Researcher: The target is the transcriptional regulator MraZ from Gammaproteobacteria.

Target sequence: MFRGATTINLDSKGRIAIPAKYRERLYSACSGQLVITIDLELPCLTLFPIPHWEQLERQLQSLSNTNPIHLSIKRLLLGHASEVEMDKNARLVLPPKLREHAQLEKHLLLAGMGNTFQIWDEAQWNERIRQDMDAHSGHDWSPDEMPDLKF

Starting minibinder: GETELEREAQEVIRTFDDPYYKRKLRRALRRLRRAKRRGASDREIFRLQVRLALAIVLANAAKEAEQ

Structure prediction before any mutation:
């Protein structure tokens, strides 16, 4: 399970270094082999260890070939996916088109999301946290959708 | 009324005990329902349906990965 957020930098060759705390688990879980793709809602990238990506692919294969919602999911996820591998120094090359999609500059954040990671531009991450804190304070909640909490 | 997609989302919420995926599913479901109530365009409804369906797929993949 991958947790927490770590500041990382994008180097001049378009690479990031995976933080040391994740390296042993990634090598043992996937031999450093991952898939990176876009997020459909957020200006970030999602990084999947290959075994988790393969489970996602199985779920996609079970979807209807005639349902336009299912076809849209397949085109978006599979069409932007790129295989990446950690080198001997635990670095990954981020594909240029994906860096452009997420508007990645130099200062990035790698966030563990359980079985996957997100890669954010640090400024975009800070803005998203501010928006999430505003939404948690009640803006996204309606009385109809949230019963009284009792402690 | 509830659509089949909305029922599927609720079933995953009931059967997958993972707070992160439950929250993502509930948020996607809430956004779709709000848009339907305010009479959003067919294009906006479709986009929100795609996002809800994607949240279901991702939750199911994560559920399988933890087994």
């Amino acid at each position: 399970m991958f947790r927490g957020a770590t500041t990382i930098n994008l180097d001049s060759k378009g690479r990031i270094a995976i933080p040391a705390k994740y390296r042993e688990r990634l090598y043992s879980a996937c031999s450093g082999q991952l898939v990176i793709t876009i997020d459909l809602e957020l200006p970030c990238l999602t990084l999947f260890p290959i075994p988790h990506w393969e489970q996602l692919e199985r779920q996609l294969q079970s979807l209807s070939n005639t349902n336009p919602i299912h076809l849209s999911i397949k085109r978006l996820l599979l069409g932007h996916a790129s295989e990446v591998e950690m080198d001997k120094n635990a670095r990954l090359v981020l594909p240029p088109k994906l860096r452009e999609h997420a508007q990645l500059e130099k200062h990035l954040l790698l966030a563990g999301m359980g079985n996957t990671f997100q890669i954010w531009d640090e400024a975009q991450w800070n803005e998203r946290i501010r928006q999430d804190m505003d939404a948690h304070s009640g803006h996204d909640w309606s009385p109809d959708e949230m019963p009284d909490l009792k402690f | 009324g509830e659509t089949e997609l909305e029922r599927e989302a609720q079933e995953v919420i009931r059967t997958f005990d993972d707070p992160y995926y439950k929250r993502k599913l509930r948020r996607a479901l809430r956004r779709l329902r709000r848009a339907k109530r305010r009479g959003a365009s067919d294009r906006e409804i479709f986009r929100l349906q795609v996002r809800l369906a994607l949240a279901i797929v991702l939750a199911n993949a994560a559920k399988e990965a933890e087994q």

All structures and binding effects here are computed, not measured.

The first trial makes R51Q and A65L in the binder's third helix. What happens?

Modeller: It ranks better and becomes the current lead. Q51 gives up arginine's salt bridge to target E41 but still rests against it. Where A65 only grazed the target, the longer L65 packs against target P51, H52 and Q55. That added nonpolar surface plausibly helps, though the two mutations are not separated.

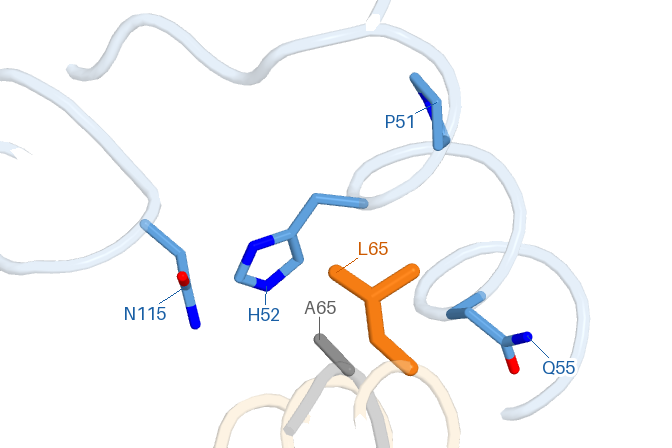
A65L beside target P51, H52, Q55 and N115, with the old side chain gray, the new one orange and target residues blue. Dashes in these pictures mark polar contacts in a single prediction; the text follows the consensus of the predictions, so the two can differ.

Researcher: What about K24G in helix 2 with L58Y in helix 3?

Modeller: The ranking is about level, so the current lead stays. K24 had no steady partner, and glycine merely brushes target K150. Y58 keeps leucine's contacts with target F48 and L56 and also reaches F151, without evident benefit in this pairing.

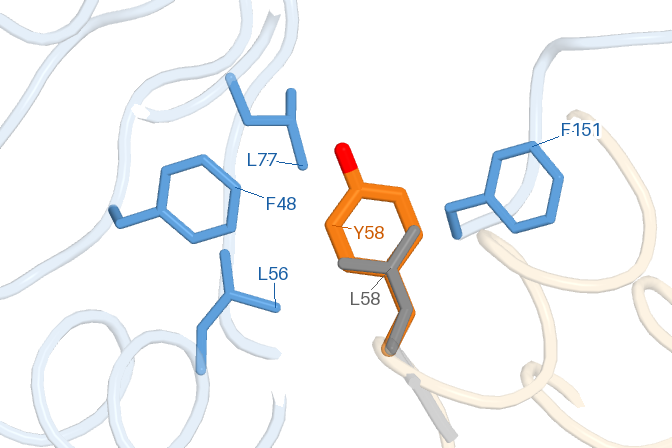
L58Y with target F48, L56, L77 and F151.

Researcher: And F46L, R47H and L65P, all in helix 3?

Modeller: That ranks far worse. In the current lead, F46 lies against target P68 and I69, R47 skims target E41, and L65 covers target P51, H52 and Q55. The variant cannot be placed reliably, so its contacts are unknown. Proline may disturb the helix end, but any of these mutations could contribute.

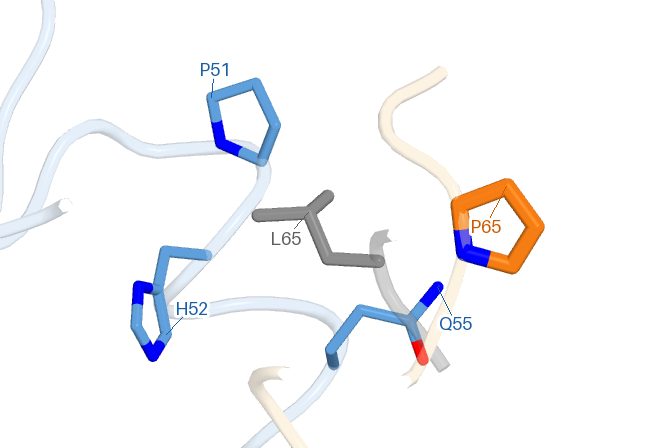
L65P laid onto the earlier design's pose, with target P51, H52 and Q55.

Researcher: How does L58E with L65A fare?

Modeller: It is predicted to impair binding. The binder shifts, E58 keeps target L56 but loses F48, and A65 retains only a faint touch on target Q55. A carboxylate probably suits that hydrophobic patch poorly, while alanine lacks leucine's reach.

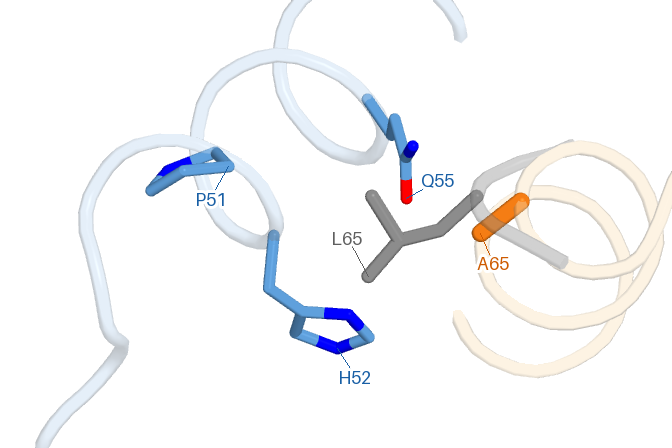
L65A with target P51, H52 and Q55.

Researcher: Suppose L65A comes with F46H instead?

Modeller: This also ranks worse. H46 meets target P68 and I69 as phenylalanine does, although its ring is more polar. A65 again gives up the close fit against target P51, H52 and Q55. The shared loss suggests that L65 matters, without isolating it.

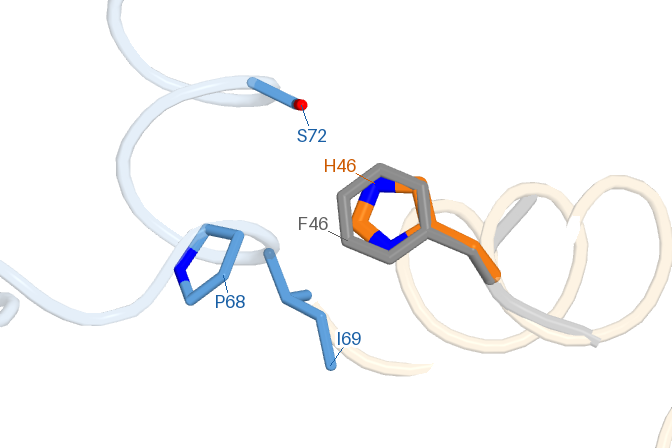
F46H with target P68, I69 and S72.

Researcher: What comes of D18F, in the loop before helix 2, with A53G and L54G in helix 3?

Modeller: The design ranks far better, and all three mutations enter the current lead. D18 had no steady contact, whereas F18 lies against target G114 and N115. Position 53 stays marginal, and G54 loses leucine's packing on target L40, I73 and L77. Elsewhere, binder Y20 and Y21 gain hydrogen bonds to target Q118 and N115 respectively, and binder K24 forms a salt bridge with target D39. Removing bulk may let helix 2 settle against the target, though no single mutation can take the credit.

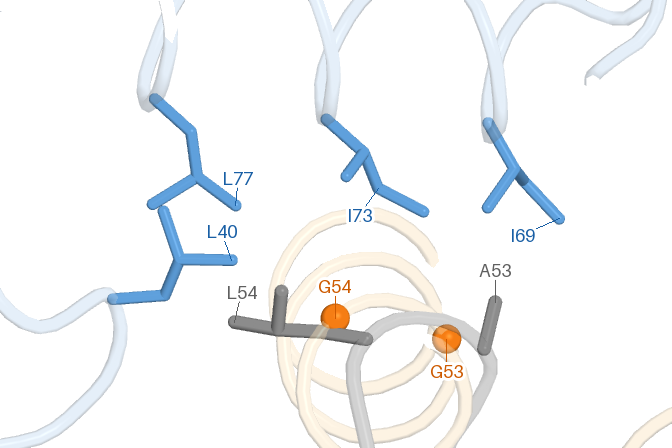
L54G and A53G with target L40, I69, I73 and L77.

Researcher: What do N60L and E64S do, toward the end of helix 3?

Modeller: They rank worse than the new lead. L60 packs against target Q59, which asparagine hardly reached, but the short S64 loses glutamate's packing on target Q55. The contacts do not clearly explain why this trade is unfavorable; serine's weaker preference for helices may contribute.

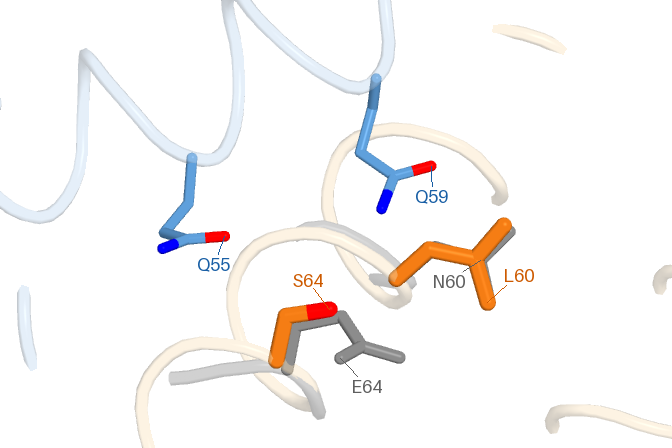
E64S and N60L with target Q55 and Q59.

Researcher: And K22R with K24R in helix 2?

Modeller: Predicted binding is essentially unchanged, so neither is kept. Position 22 has no stable partner either way. R24 keeps the salt bridge to target D39 and adds one to E41, while binder F18 and Y21 lose target N115, and binder R27 loses its packing on target E41. Gains and losses may cancel.

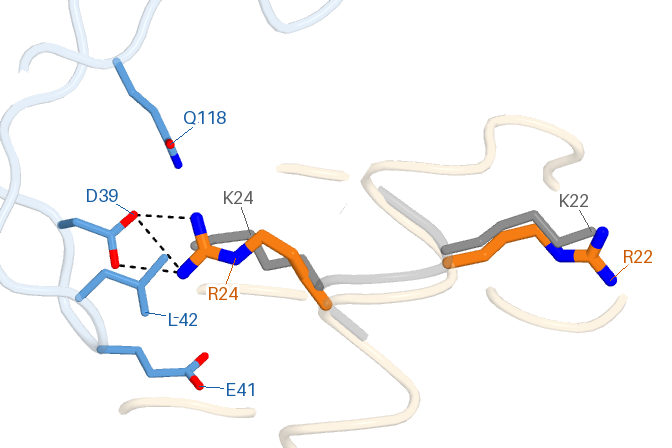
K24R and K22R with target D39, E41, L42 and Q118.

Researcher: How about R26A and R31G in helix 2, together with L58Y?

Modeller: These are predicted to impair binding greatly. A26 loses the salt bridge to target D148, G31 loses the one to target E41, and binder K24 no longer pairs with target D39. Y58 keeps target F48 and L56 and adds L77. Since L58Y was tolerated in an earlier combination, the lost charge pairs are the likelier cause, perhaps along with glycine loosening the helix.

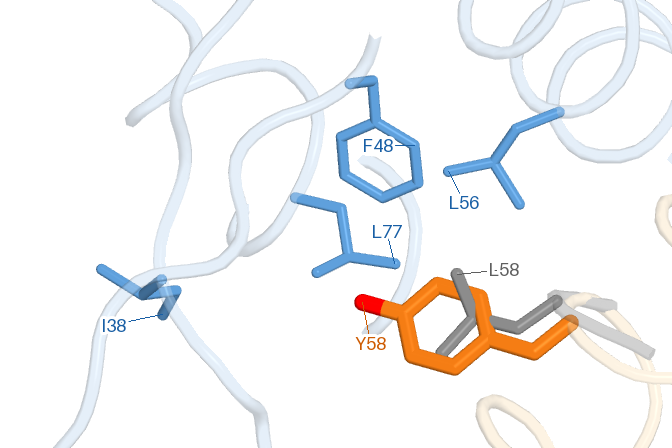
L58Y with target I38, F48, L56 and L77.

Researcher: What is the result of F18T with L58F?

Modeller: A worse ranking. T18 loses the ring's contacts with target G114 and N115. F58 adds target L77 to F48 and L56, but binder V57 slips off target Q59 and binder Y21 loses its hydrogen bond. Either the smaller loop residue or the bulkier helix residue could be unsettling the fit.

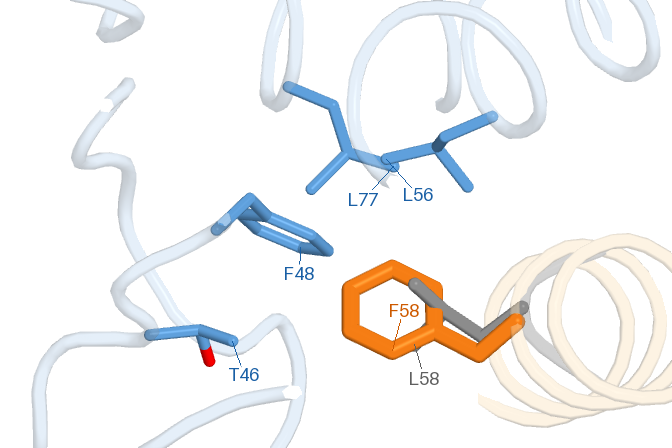
L58F with target T46, F48, L56 and L77.

Researcher: And a trial combining R31N, V50L and G54V?

Modeller: It ranks far worse. Neutral N31 loses the salt bridge to target E41. L50 keeps target S72 but trades I69 for I73 and L76, while V54 restores packing on target L40, I73 and L77. Meanwhile, binder F18 loses its contacts and binder K24 its salt bridge. Bulk in the middle of helix 3 may prop the binder away, although the missing charge could also explain the result.

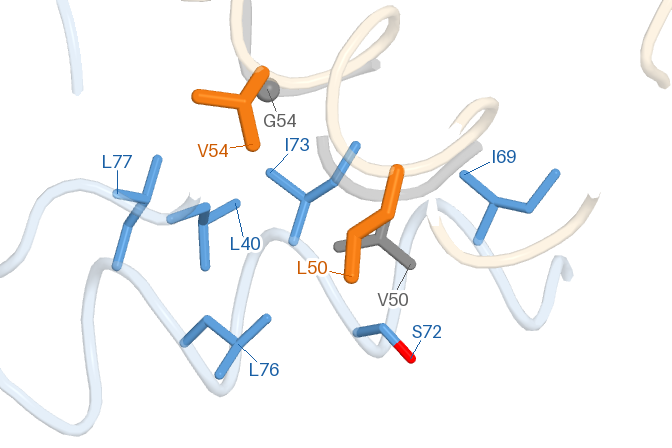
V50L and G54V with target L40, I69, S72, I73, L76 and L77.

Researcher: What about Y20V in helix 2, with F46L and V57L in helix 3?

Modeller: That set is predicted to impair binding severely. V20 touches target F151 instead of M113 and has no hydroxyl to bond with Q118. L46 only skims target I69, where phenylalanine covered P68, I69 and S72. L57 exchanges target L60 for I73. Losing both aromatic rings is a plausible cause.

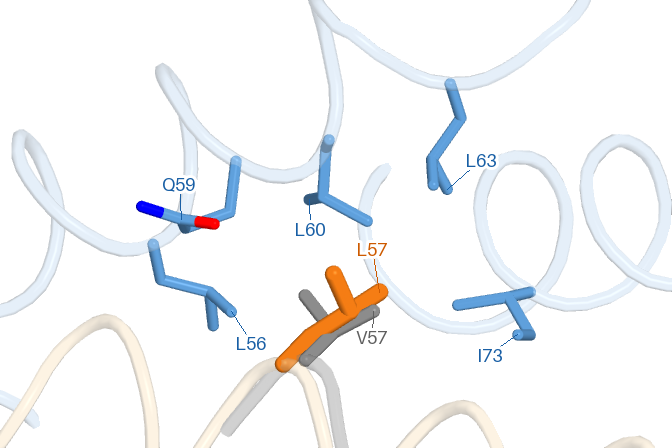
V57L with target L56, Q59, L60, L63 and I73.

Researcher: How do F18D, R31K and E64A compare?

Modeller: They rank about the same, and the current lead stands. K31 preserves the salt bridge to target E41, and A64 still packs against target Q55. D18 loses target G114 and N115, while binder R23 and R34 gain salt bridges to target D148 and E145 respectively. F18 thus appears dispensable here, possibly because the new charge pairs compensate.

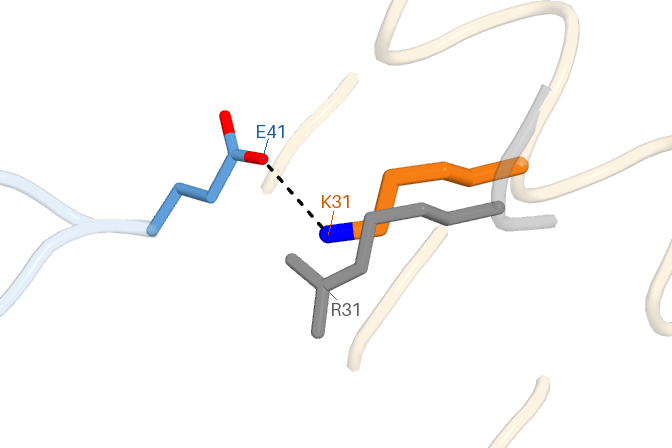
R31K with target E41.

Researcher: What follows from Y20K and R26W?

Modeller: The pair ranks worse. K20 stays against target M113 but bonds to the backbone of G112 instead of to Q118. W26 rests on target E145 and cannot replace the salt bridge to D148. The binder shifts, and its F18 and Y21 lose their contacts, which a new bridge from binder K24 to target E41 apparently does not offset.

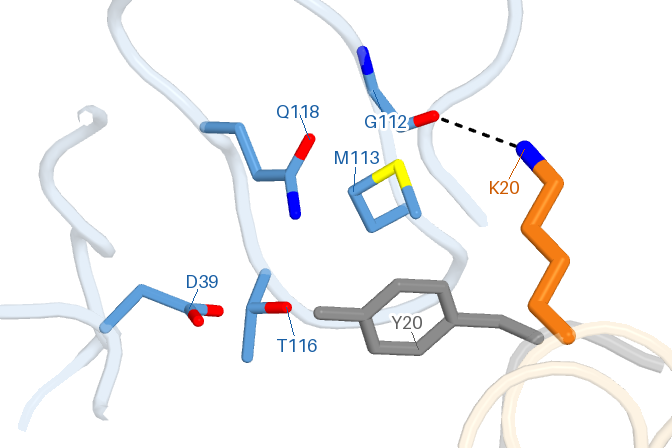
Y20K with target D39, G112, M113, T116 and Q118.

Researcher: And Y20M with A61L in helix 3?

Modeller: Together they are predicted to impair binding. M20 keeps target M113 and reaches D148 but forfeits the hydrogen bond to Q118. L61 adds target F48 to alanine's Q55 and L56. Other contacts come and go, leaving the cause unclear, though every replacement of binder Y20 has lost that bond in a design that ranks worse.

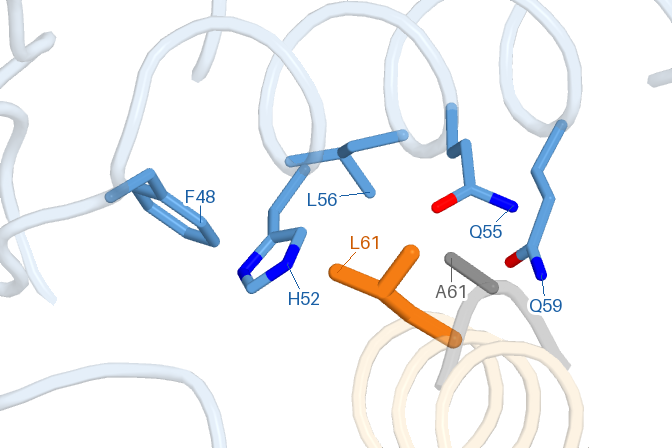
A61L with target F48, H52, Q55, L56 and Q59.

Researcher: What happens with R23H in helix 2, plus F46L and Q51N?

Modeller: It ranks worse. H23 gains packing and a backbone hydrogen bond at target M146, where arginine had no steady contact. However, L46 again loses most of its hold on target P68, I69 and S72. The shorter N51 keeps target E41 but loses both packing and a backbone hydrogen bond at L40. These losses seem to outweigh the gain.

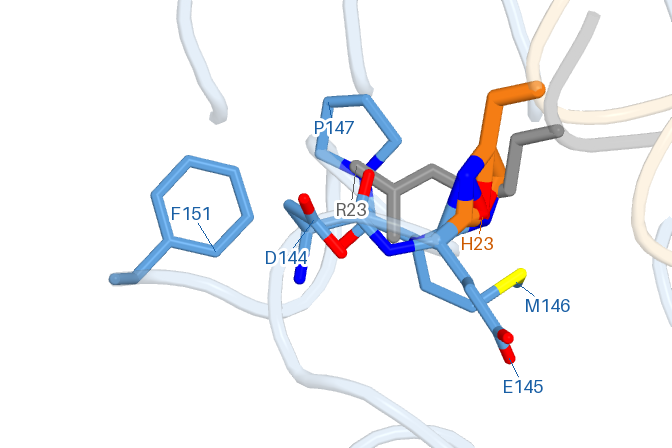
R23H with target D144, E145, M146, P147 and F151.

Researcher: Which design is best overall?

Modeller: The lead from the sixth trial, carrying D18F, R51Q, A53G, L54G and A65L. It ranks far better than the start, and its interface is predicted with confidence.

Final sequence: GETELEREAQEVIRTFDFPYYKRKLRRALRRLRRAKRRGASDREIFRLQVQLGGAIVLANAAKELEQ

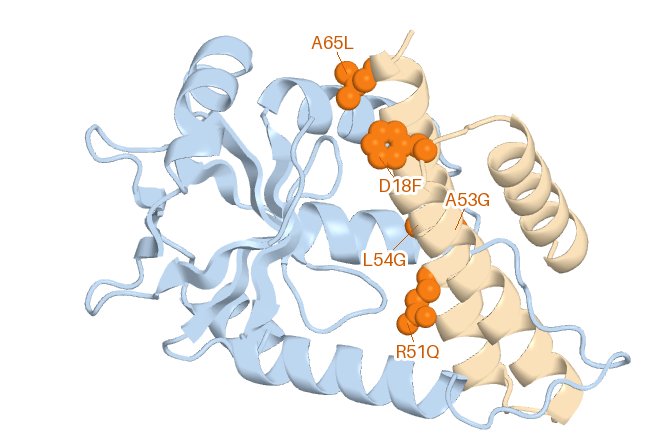
The final complex, with the target pale blue, the binder pale orange and side chains that differ from the start as orange spheres.

Researcher: So what does this target want from a binder?

Modeller: The predictions favor two helices with different chemistry, although grouped mutations make each preference an inference. On binder helix 2, they favor positive side chains at 24, 26, 27 and 31, facing target D39, E41 and D148, and a tyrosine at 20 that both packs on target M113 and hydrogen-bonds to Q118.

On helix 3, they favor phenylalanine at 46 against target P68 and I69, glutamine at 51 reaching the backbone of target L40, leucine at 58 against target F48 and L56, and leucine at 65 against target H52 and Q55. Between these, the best design stays compact, with valines at 50 and 57, glycines at 53 and 54, and alanine at 61.

The predictions disfavor combinations that remove the positive charge at 26 or 31, replace the binder's Y20 or F46, put a negative charge at 58, or put alanine or proline at 65. Extra bulk around 50 and 54 also calls for caution, since more packing there may cost contacts elsewhere.